# Side-chain substitutions in a minibinder against a bacterial four-helix bundle protein

The starting design is a 67-residue, three-helix minibinder that lays its first two helices against a helical face of its target, a bacterial four-helix bundle protein.

Target sequence: MFKGPEKSRIVQLADTLADKIWDEVIKWDYFAKNTLGMQIVDAADSIGANIVESLGRFHIREQIRFLHISRGSLWETKRWLNRALRRKLLATKKFEELTGIVENLAPQLNAFITKKHNDGV

Starting binder sequence: MTKRQRDAIFALNFNYALRRLRSAKRHGGGSSLFARARRIFRRARPFASPSNYRRARRRFNRVLRSH

Predicted complex (target, then binder):
């Protein structure tokens, strides 16, 4: 259970996205689970992990670096969601739900990066 | 599971591991970024013959140590 800064809505939202993606991937057939499934779960889990890594760094430049890596994982996750839809591994309704979370998370992550830049003056 | 399926799973995961490794190097490293690449590579082990895995490990390690 997170306490303090890791209670931030951005980490919680990132982990919610990752958990929902996990719930879908575990339903996939063996081949899909062990190909696209491994890649999307890794990418989704990395969003929150890199935000948390950022919070543990002393230097602002390092904090920003890990937030940029997190944003890269967010975009990678969106790419894999699109591929899962095209491969009929996600129903359209589920795809819209998950990408809706991505679209909610992206501006919050960008705002967090901007705040770190401002704090580092 | 067919040999073709197994080979495809290995190839996809090995190439993903190399991509993560090269990304970790571009970002200046950090033990967690290299650990992620190694974890992805190790997950692929069940899908390769011992000899193919040893060959892939040599390639992975060569990329890891290059500068």

At one end of the interface, binder residues Met1, Gln5, Ala8, Ile9, Leu12 and Phe47 cover a patch formed by target Tyr30, Phe31, Asn34 and Thr35. In the more polar middle, binder Tyr16 and Arg36 both engage target Asp42. At the far end, binder Leu33 rests on target Phe66 and Ile69. All structures and outcomes here are computed by structure prediction, and none is measured in an assay.

Each round alters the best binder so far, called the parent sequence. Residues belong to the binder unless marked as the target's.

Round 1. Our model suggests that p.Leu12Ser/p.Arg45Lys enhances recognition of the target. In helix 1, Ser12 keeps leucine's contact with target Thr35 and adds backbone and side-chain hydrogen bonds to target Gln39. Neither residue at position 45 makes a lasting contact, so the small, polar serine is the likelier contributor. Both substitutions enter the parent sequence.

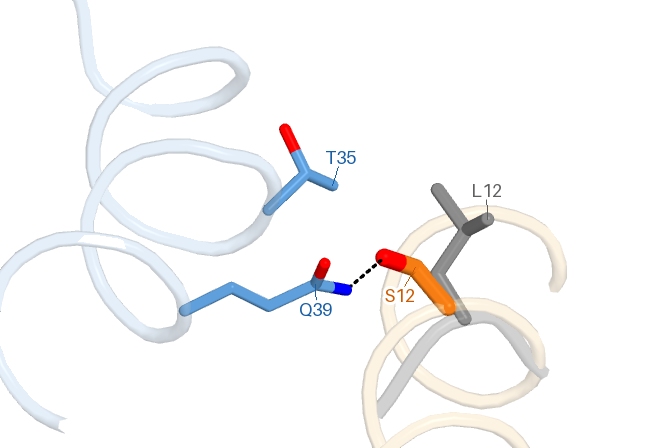
The p.Leu12Ser substitution beside target Thr35 and Gln39, with the old side chain gray, the new one orange and target residues blue. Each close-up shows one of several predicted models, with close polar atoms joined by dashes; the discussion ignores those that don't recur across predictions.

Round 2. With p.Ser12Tyr/p.Arg36Tyr in place, the binder is predicted to fall far short of the parent sequence, which is kept. The variant cannot be placed reliably on the target. Tyrosine may be too bulky at position 12, and at position 36 in helix 2 it cannot reproduce arginine's salt bridge to target Asp42.

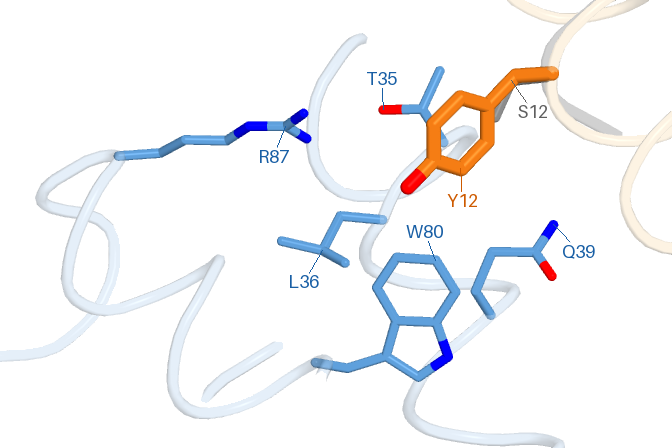
The p.Ser12Tyr substitution with target Thr35, Leu36, Gln39, Trp80 and Arg87.

Round 3. With p.Arg20Ala/p.Leu33Met applied, binding is expected to be reduced, and the pair is dropped. In the parent sequence, Arg20 of helix 1 forms a salt bridge with target Glu76, and Leu33 of helix 2 touches target Ile69. Losing the charge pair is a plausible cause, but the variant's placement is uncertain and methionine may also contribute.

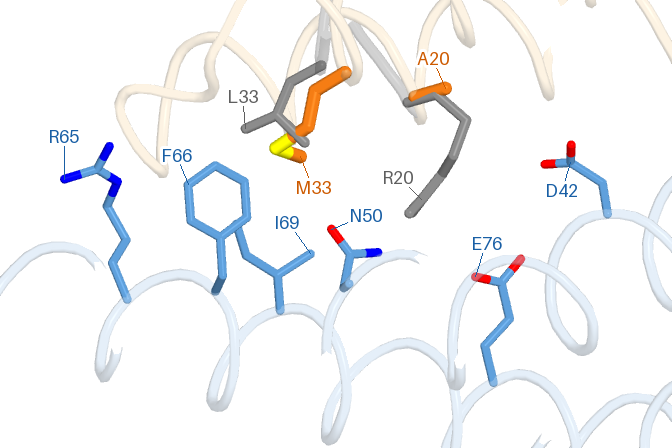
The p.Arg20Ala/p.Leu33Met pair with target Asp42, Asn50, Arg65, Phe66, Ile69 and Glu76.

Round 4. Versus the parent sequence, the p.Met1Val/p.Gly30Leu variant is predicted to be the stronger binder. Val1 lies against target Tyr30, as methionine does. In the loop after helix 1, Gly30 has no stable partner, whereas Leu30 reaches target Arg65 and Phe66, plausibly burying more nonpolar surface. Ile9 also gains contact with target Tyr30, while Gly29 loses a backbone hydrogen bond to target Arg65. Both substitutions are carried forward.

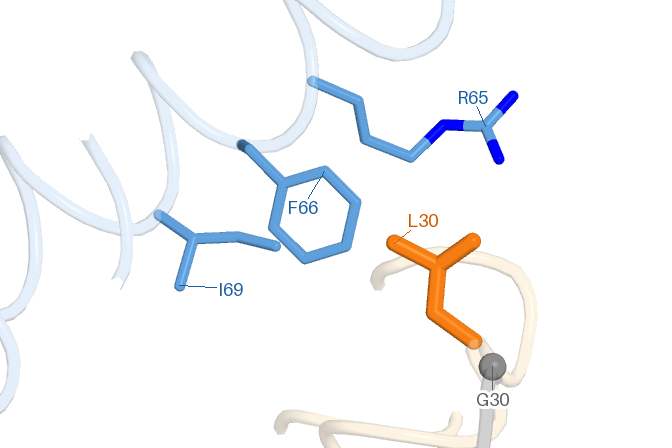
The p.Gly30Leu substitution with target Arg65, Phe66 and Ile69.

Round 5. The takeaway for p.Asn61Glu is that predicted binding holds steady. Position 61 lies in helix 3, where neither side chain engages the target, which probably explains why the added charge matters little. Asn61 stays.

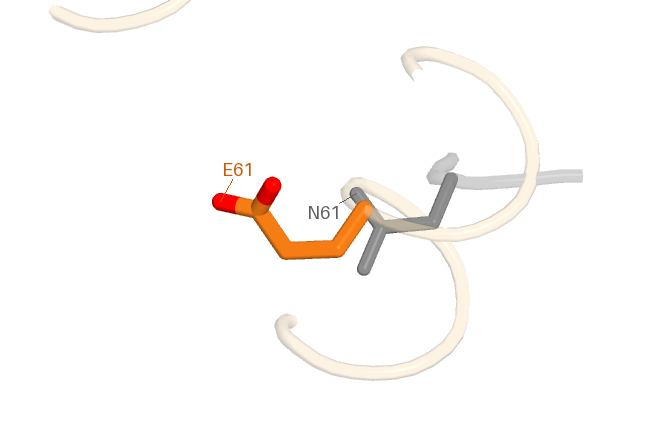
The p.Asn61Glu substitution, with no target residue near enough to draw.

Round 6. Our model suggests that p.Ser49Thr has little effect on recognition of the target. Threonine adds a methyl group at a loop position that makes no persistent target contact before or after. The parent sequence keeps Ser49.

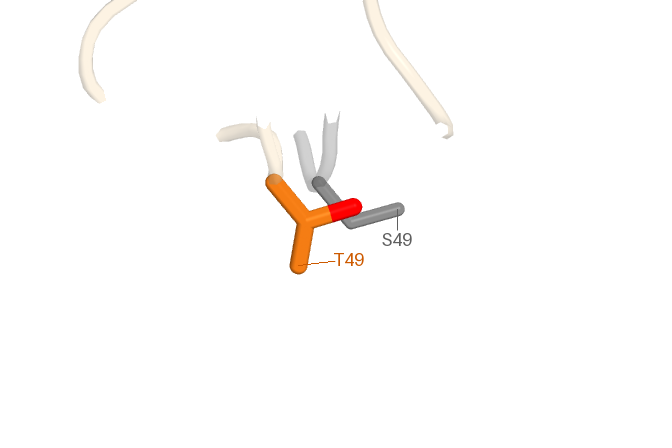
The p.Ser49Thr substitution, with no target residue within drawing range.

Round 7. With p.Ile9Asn/p.Ile40Tyr in place, the modelled binder greatly underperforms the parent sequence and is set aside. Ile9 of helix 1 nestles among target Tyr30, Phe31, Asn34 and Thr35, while Ile40 of helix 2 meets target Asp42. The variant yields no trustworthy complex, but polar asparagine may suit the aromatic patch poorly, and tyrosine may crowd the middle of the interface.

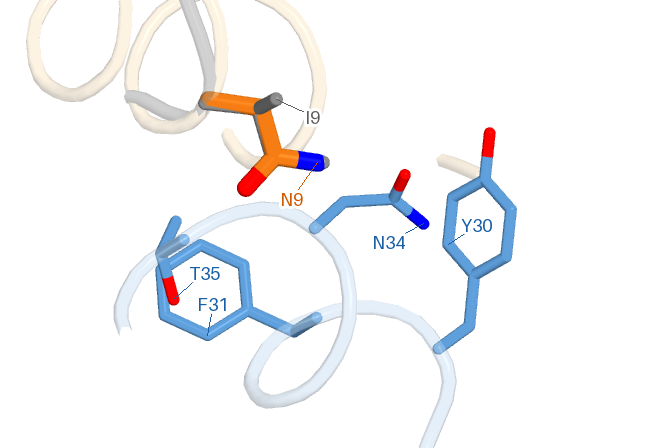
The p.Ile9Asn substitution, overlaid on the earlier design's pose, with target Tyr30, Phe31, Asn34 and Thr35.

Round 8. With p.Phe47Leu applied, computed binding is sharply reduced, so Phe47 stays. This residue, in the loop after helix 2, leans on target Asn34. With leucine, no dependable binding arrangement emerges. Since both side chains are nonpolar, the ring's size or flat shape probably matters.

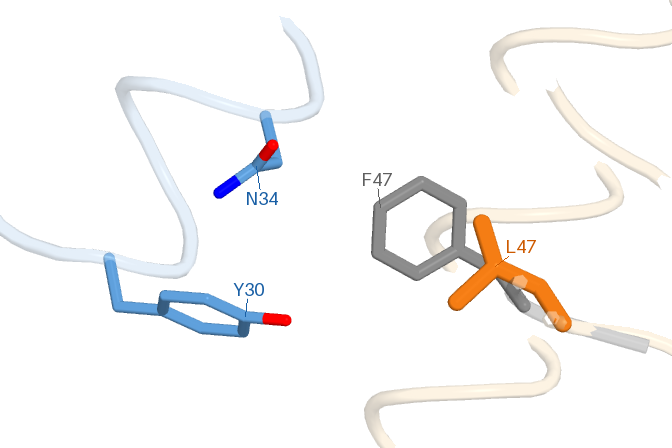
The p.Phe47Leu substitution with target Tyr30 and Asn34.

Round 9. Versus the parent sequence, the p.Leu30Trp/p.Phe47Arg variant is predicted to be much the weaker binder, and it is discarded. Its position on the target is unresolved. Tryptophan may fit poorly against target Arg65 and Phe66, but round 8 suggests that removing Phe47 from beside target Asn34 could suffice.

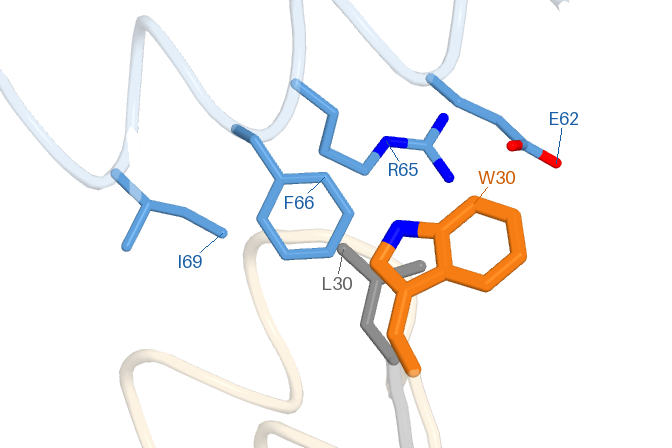
The p.Leu30Trp substitution with target Glu62, Arg65, Phe66 and Ile69.

Round 10. For p.Leu30Lys/p.Phe47Tyr, the takeaway is that modelled binding deteriorates severely. Lys30 still touches target Phe66 and gains a salt bridge to target Glu62, but brings its positive charge near target Arg57 and Arg65. Tyr47 hydrogen-bonds to target Asn34 in place of phenylalanine's packing, and Asn13 loses contact with target Met38. Repulsion, disturbed packing or both may outweigh the new polar bonds. Neither substitution is kept.

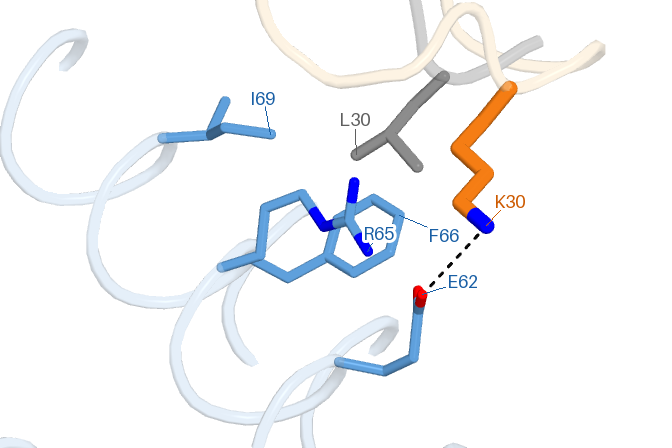
The p.Leu30Lys substitution with target Glu62, Arg65, Phe66 and Ile69.

Round 11. Our model suggests that p.Leu30Val leaves recognition of the target about the same. The shorter valine gives up target Arg65 but still meets target Phe66, implying that the aromatic contact is enough here. Leu30 remains in the parent sequence.

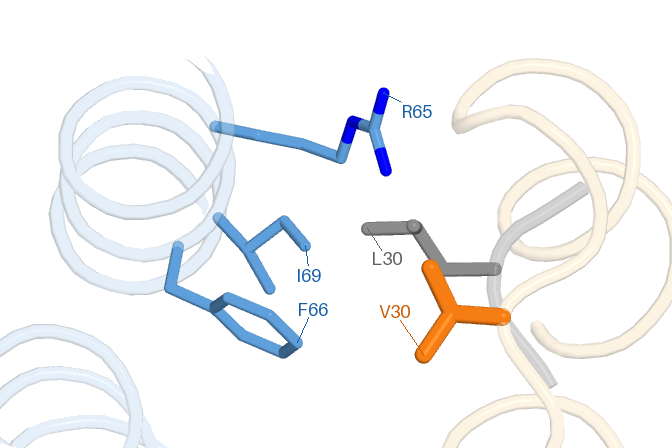
The p.Leu30Val substitution with target Arg65, Phe66 and Ile69.

Round 12. With p.Arg43Phe in place, the binder is expected to outbind the parent sequence. Both side chains reach from helix 2 to target Met38, but an aromatic ring is probably a better partner than charged arginine for nonpolar methionine. Tyr16 now touches that methionine too. The substitution is adopted.

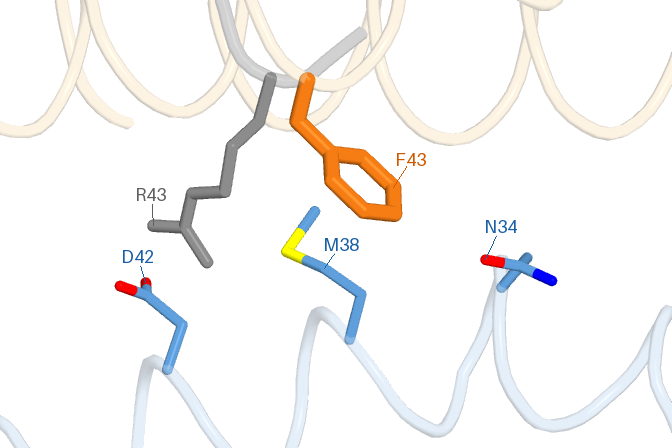
The p.Arg43Phe substitution with target Asn34, Met38 and Asp42.

Round 13. With p.Leu33Gln applied, predicted binding is enhanced. Glutamine preserves leucine's contact with target Ile69 and adds a hydrogen bond to target Asn50. Its short hydrocarbon stem and amide tip seem suited to this boundary between nonpolar and polar surface. Gln33 joins the parent sequence.

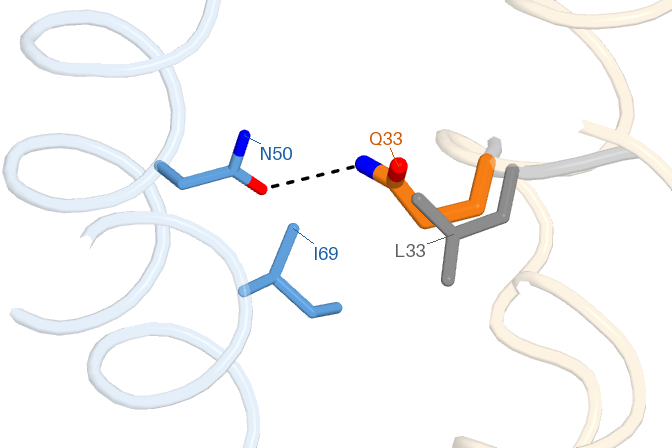
The p.Leu33Gln substitution with target Asn50 and Ile69.

Round 14. Versus the parent sequence, the p.Gln33Ile/p.Arg36Glu variant is computed to bind far more weakly, and it is rejected. No reliable complex is available, so the explanation rests on chemistry. Isoleucine cannot supply the hydrogen bond to target Asn50. Glutamate replaces an arginine bonded to target Asp42 and Ser46, and would probably repel the aspartate.

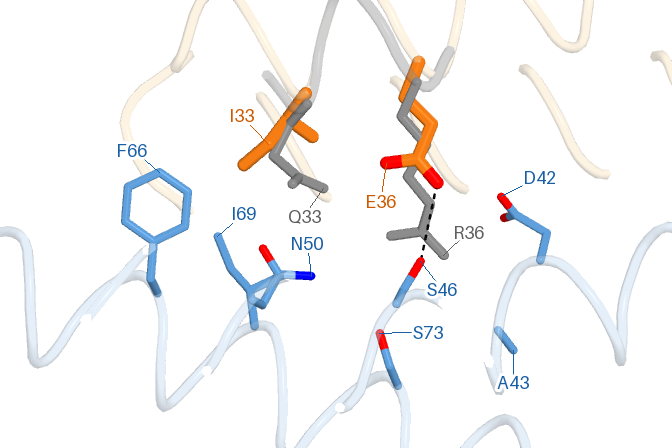
The p.Gln33Ile/p.Arg36Glu pair with target Asp42, Ala43, Ser46, Asn50, Phe66, Ile69 and Ser73.

Round 15. The takeaway for p.Phe47Leu, now made in the updated parent sequence, is that predicted binding deteriorates greatly. Here Phe47 contacts target Tyr30 and Asn34, and leucine holds on to neither. Ser12 also loses its backbone hydrogen bond to target Gln39, and Phe43 parts from target Met38, suggesting that the ring helps seat both helices. Phe47 is retained.

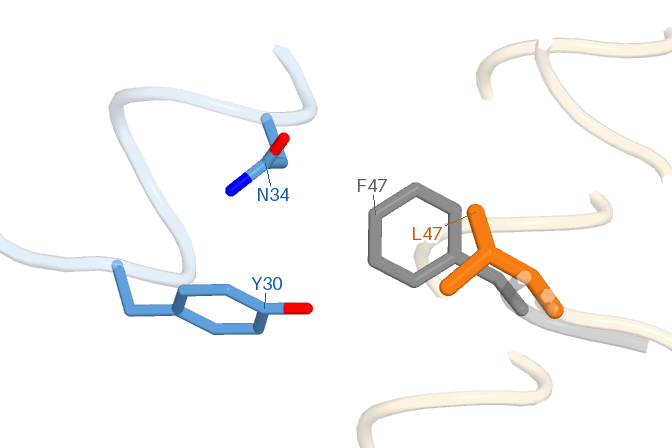
The p.Phe47Leu substitution beside target Tyr30 and Asn34.

Round 16. Our model suggests that p.Ile9Phe/p.Ile40Leu strongly hinders recognition of the target, so both isoleucines stay. The variant finds no convincing placement. Phenylalanine may overfill the site of Ile9 beside target Tyr30 and Phe31, or leucine may fit poorly where Ile40 now meets target Met38. As in round 7, the two effects cannot be separated.

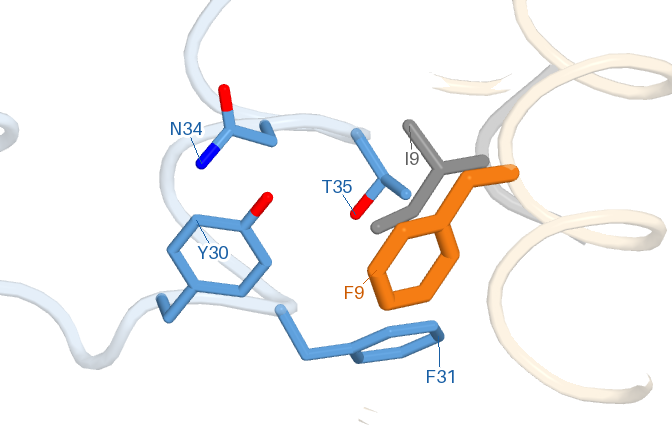
The p.Ile9Phe substitution with target Tyr30, Phe31, Asn34 and Thr35.

Round 17. With p.Gln5Val/p.Arg20Lys in place, the binder is predicted to outbind the parent sequence. In helix 1, Val5 only grazes target Phe31, against which glutamine rests, and Lys20 maintains the salt bridge to target Glu76. Tyr16 gains a hydrogen bond to the backbone of target Gln39, which may help, but contacts at the substituted positions do not explain the gain. Both substitutions are kept.

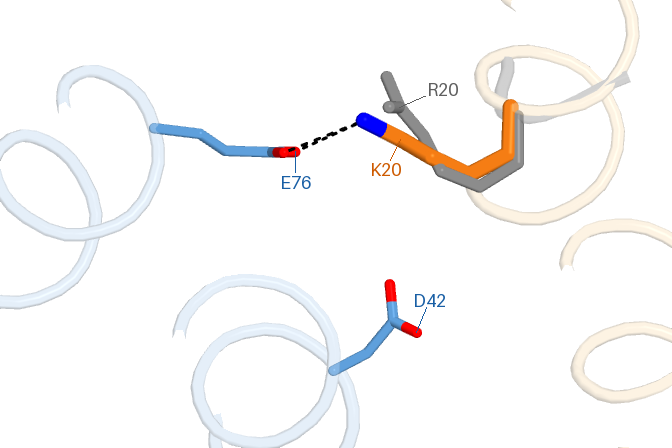
The p.Arg20Lys substitution with target Asp42 and Glu76.

Round 18. With p.Tyr16Val/p.His27Glu applied, binding is expected to be greatly reduced. From helix 1, Tyr16 spans target Met38, Gln39, Asp42 and Trp80, whereas valine reaches only the glutamine and forfeits tyrosine's hydrogen bonds. Further along, Glu27 loses histidine's contact with target Ile69 and merely brushes target Arg65. Leu30, Arg36 and Phe43 gain packing, but Ser12 and Gln33 lose hydrogen bonds and Asn13 leaves target Met38. Removing the central tyrosine is a likely cause, though it is not tested alone. The pair is dropped.

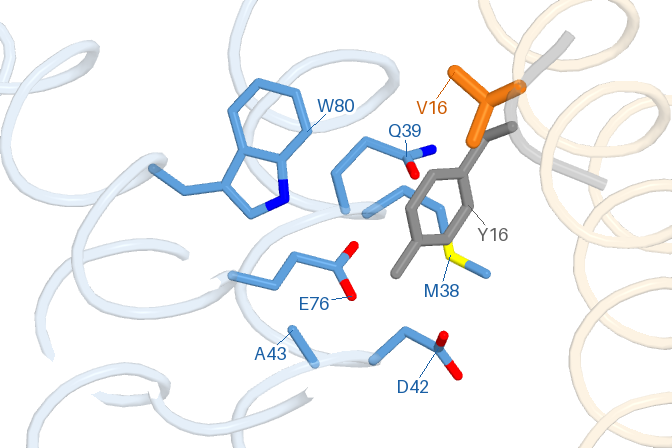
The p.Tyr16Val substitution with target Met38, Gln39, Asp42, Ala43, Glu76 and Trp80.

The best design is the one from round 17, carrying p.Met1Val/p.Gln5Val/p.Leu12Ser/p.Arg20Lys/p.Gly30Leu/p.Leu33Gln/p.Arg43Phe/p.Arg45Lys. It is predicted to bind far better than the starting design, and its interface is modelled with confidence.

Final binder sequence: VTKRVRDAIFASNFNYALRKLRSAKRHGGLSSQFARARRIFRFAKPFASPSNYRRARRRFNRVLRSH

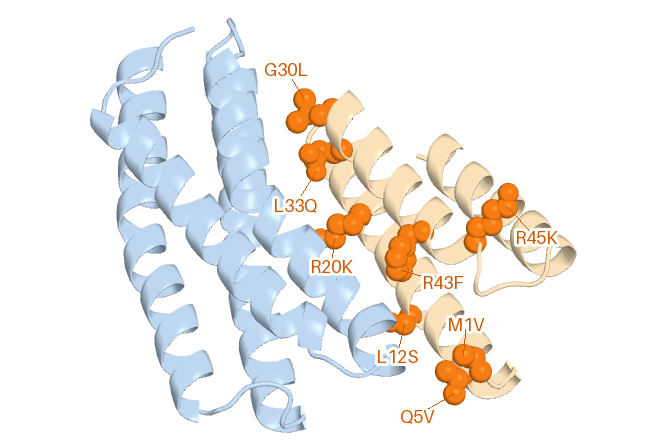
The final complex, with the target pale blue, the binder pale orange and side chains that differ from the start as orange spheres.

Against this target, the predictions favor nonpolar packing at both ends of a polar middle. Single substitutions give the clearest evidence, supporting phenylalanine at binder position 47 beside target Asn34, phenylalanine at 43 against target Met38, and glutamine at 33 between target Asn50 and Ile69. At position 30, leucine and valine serve about equally against target Phe66.

Paired substitutions point, less firmly, to isoleucine at binder positions 9 and 40, a small hydrogen-bonding residue at 12 for target Gln39, and tyrosine at 16 across the middle. They also favor positive side chains at 20 and 36, facing target Glu76 and Asp42 respectively.

The predictions argue most clearly against replacing Phe47. They also caution against bulk at position 12, a small side chain at 16, a positive charge at 30 near the target's arginines, and the loss of either salt bridge.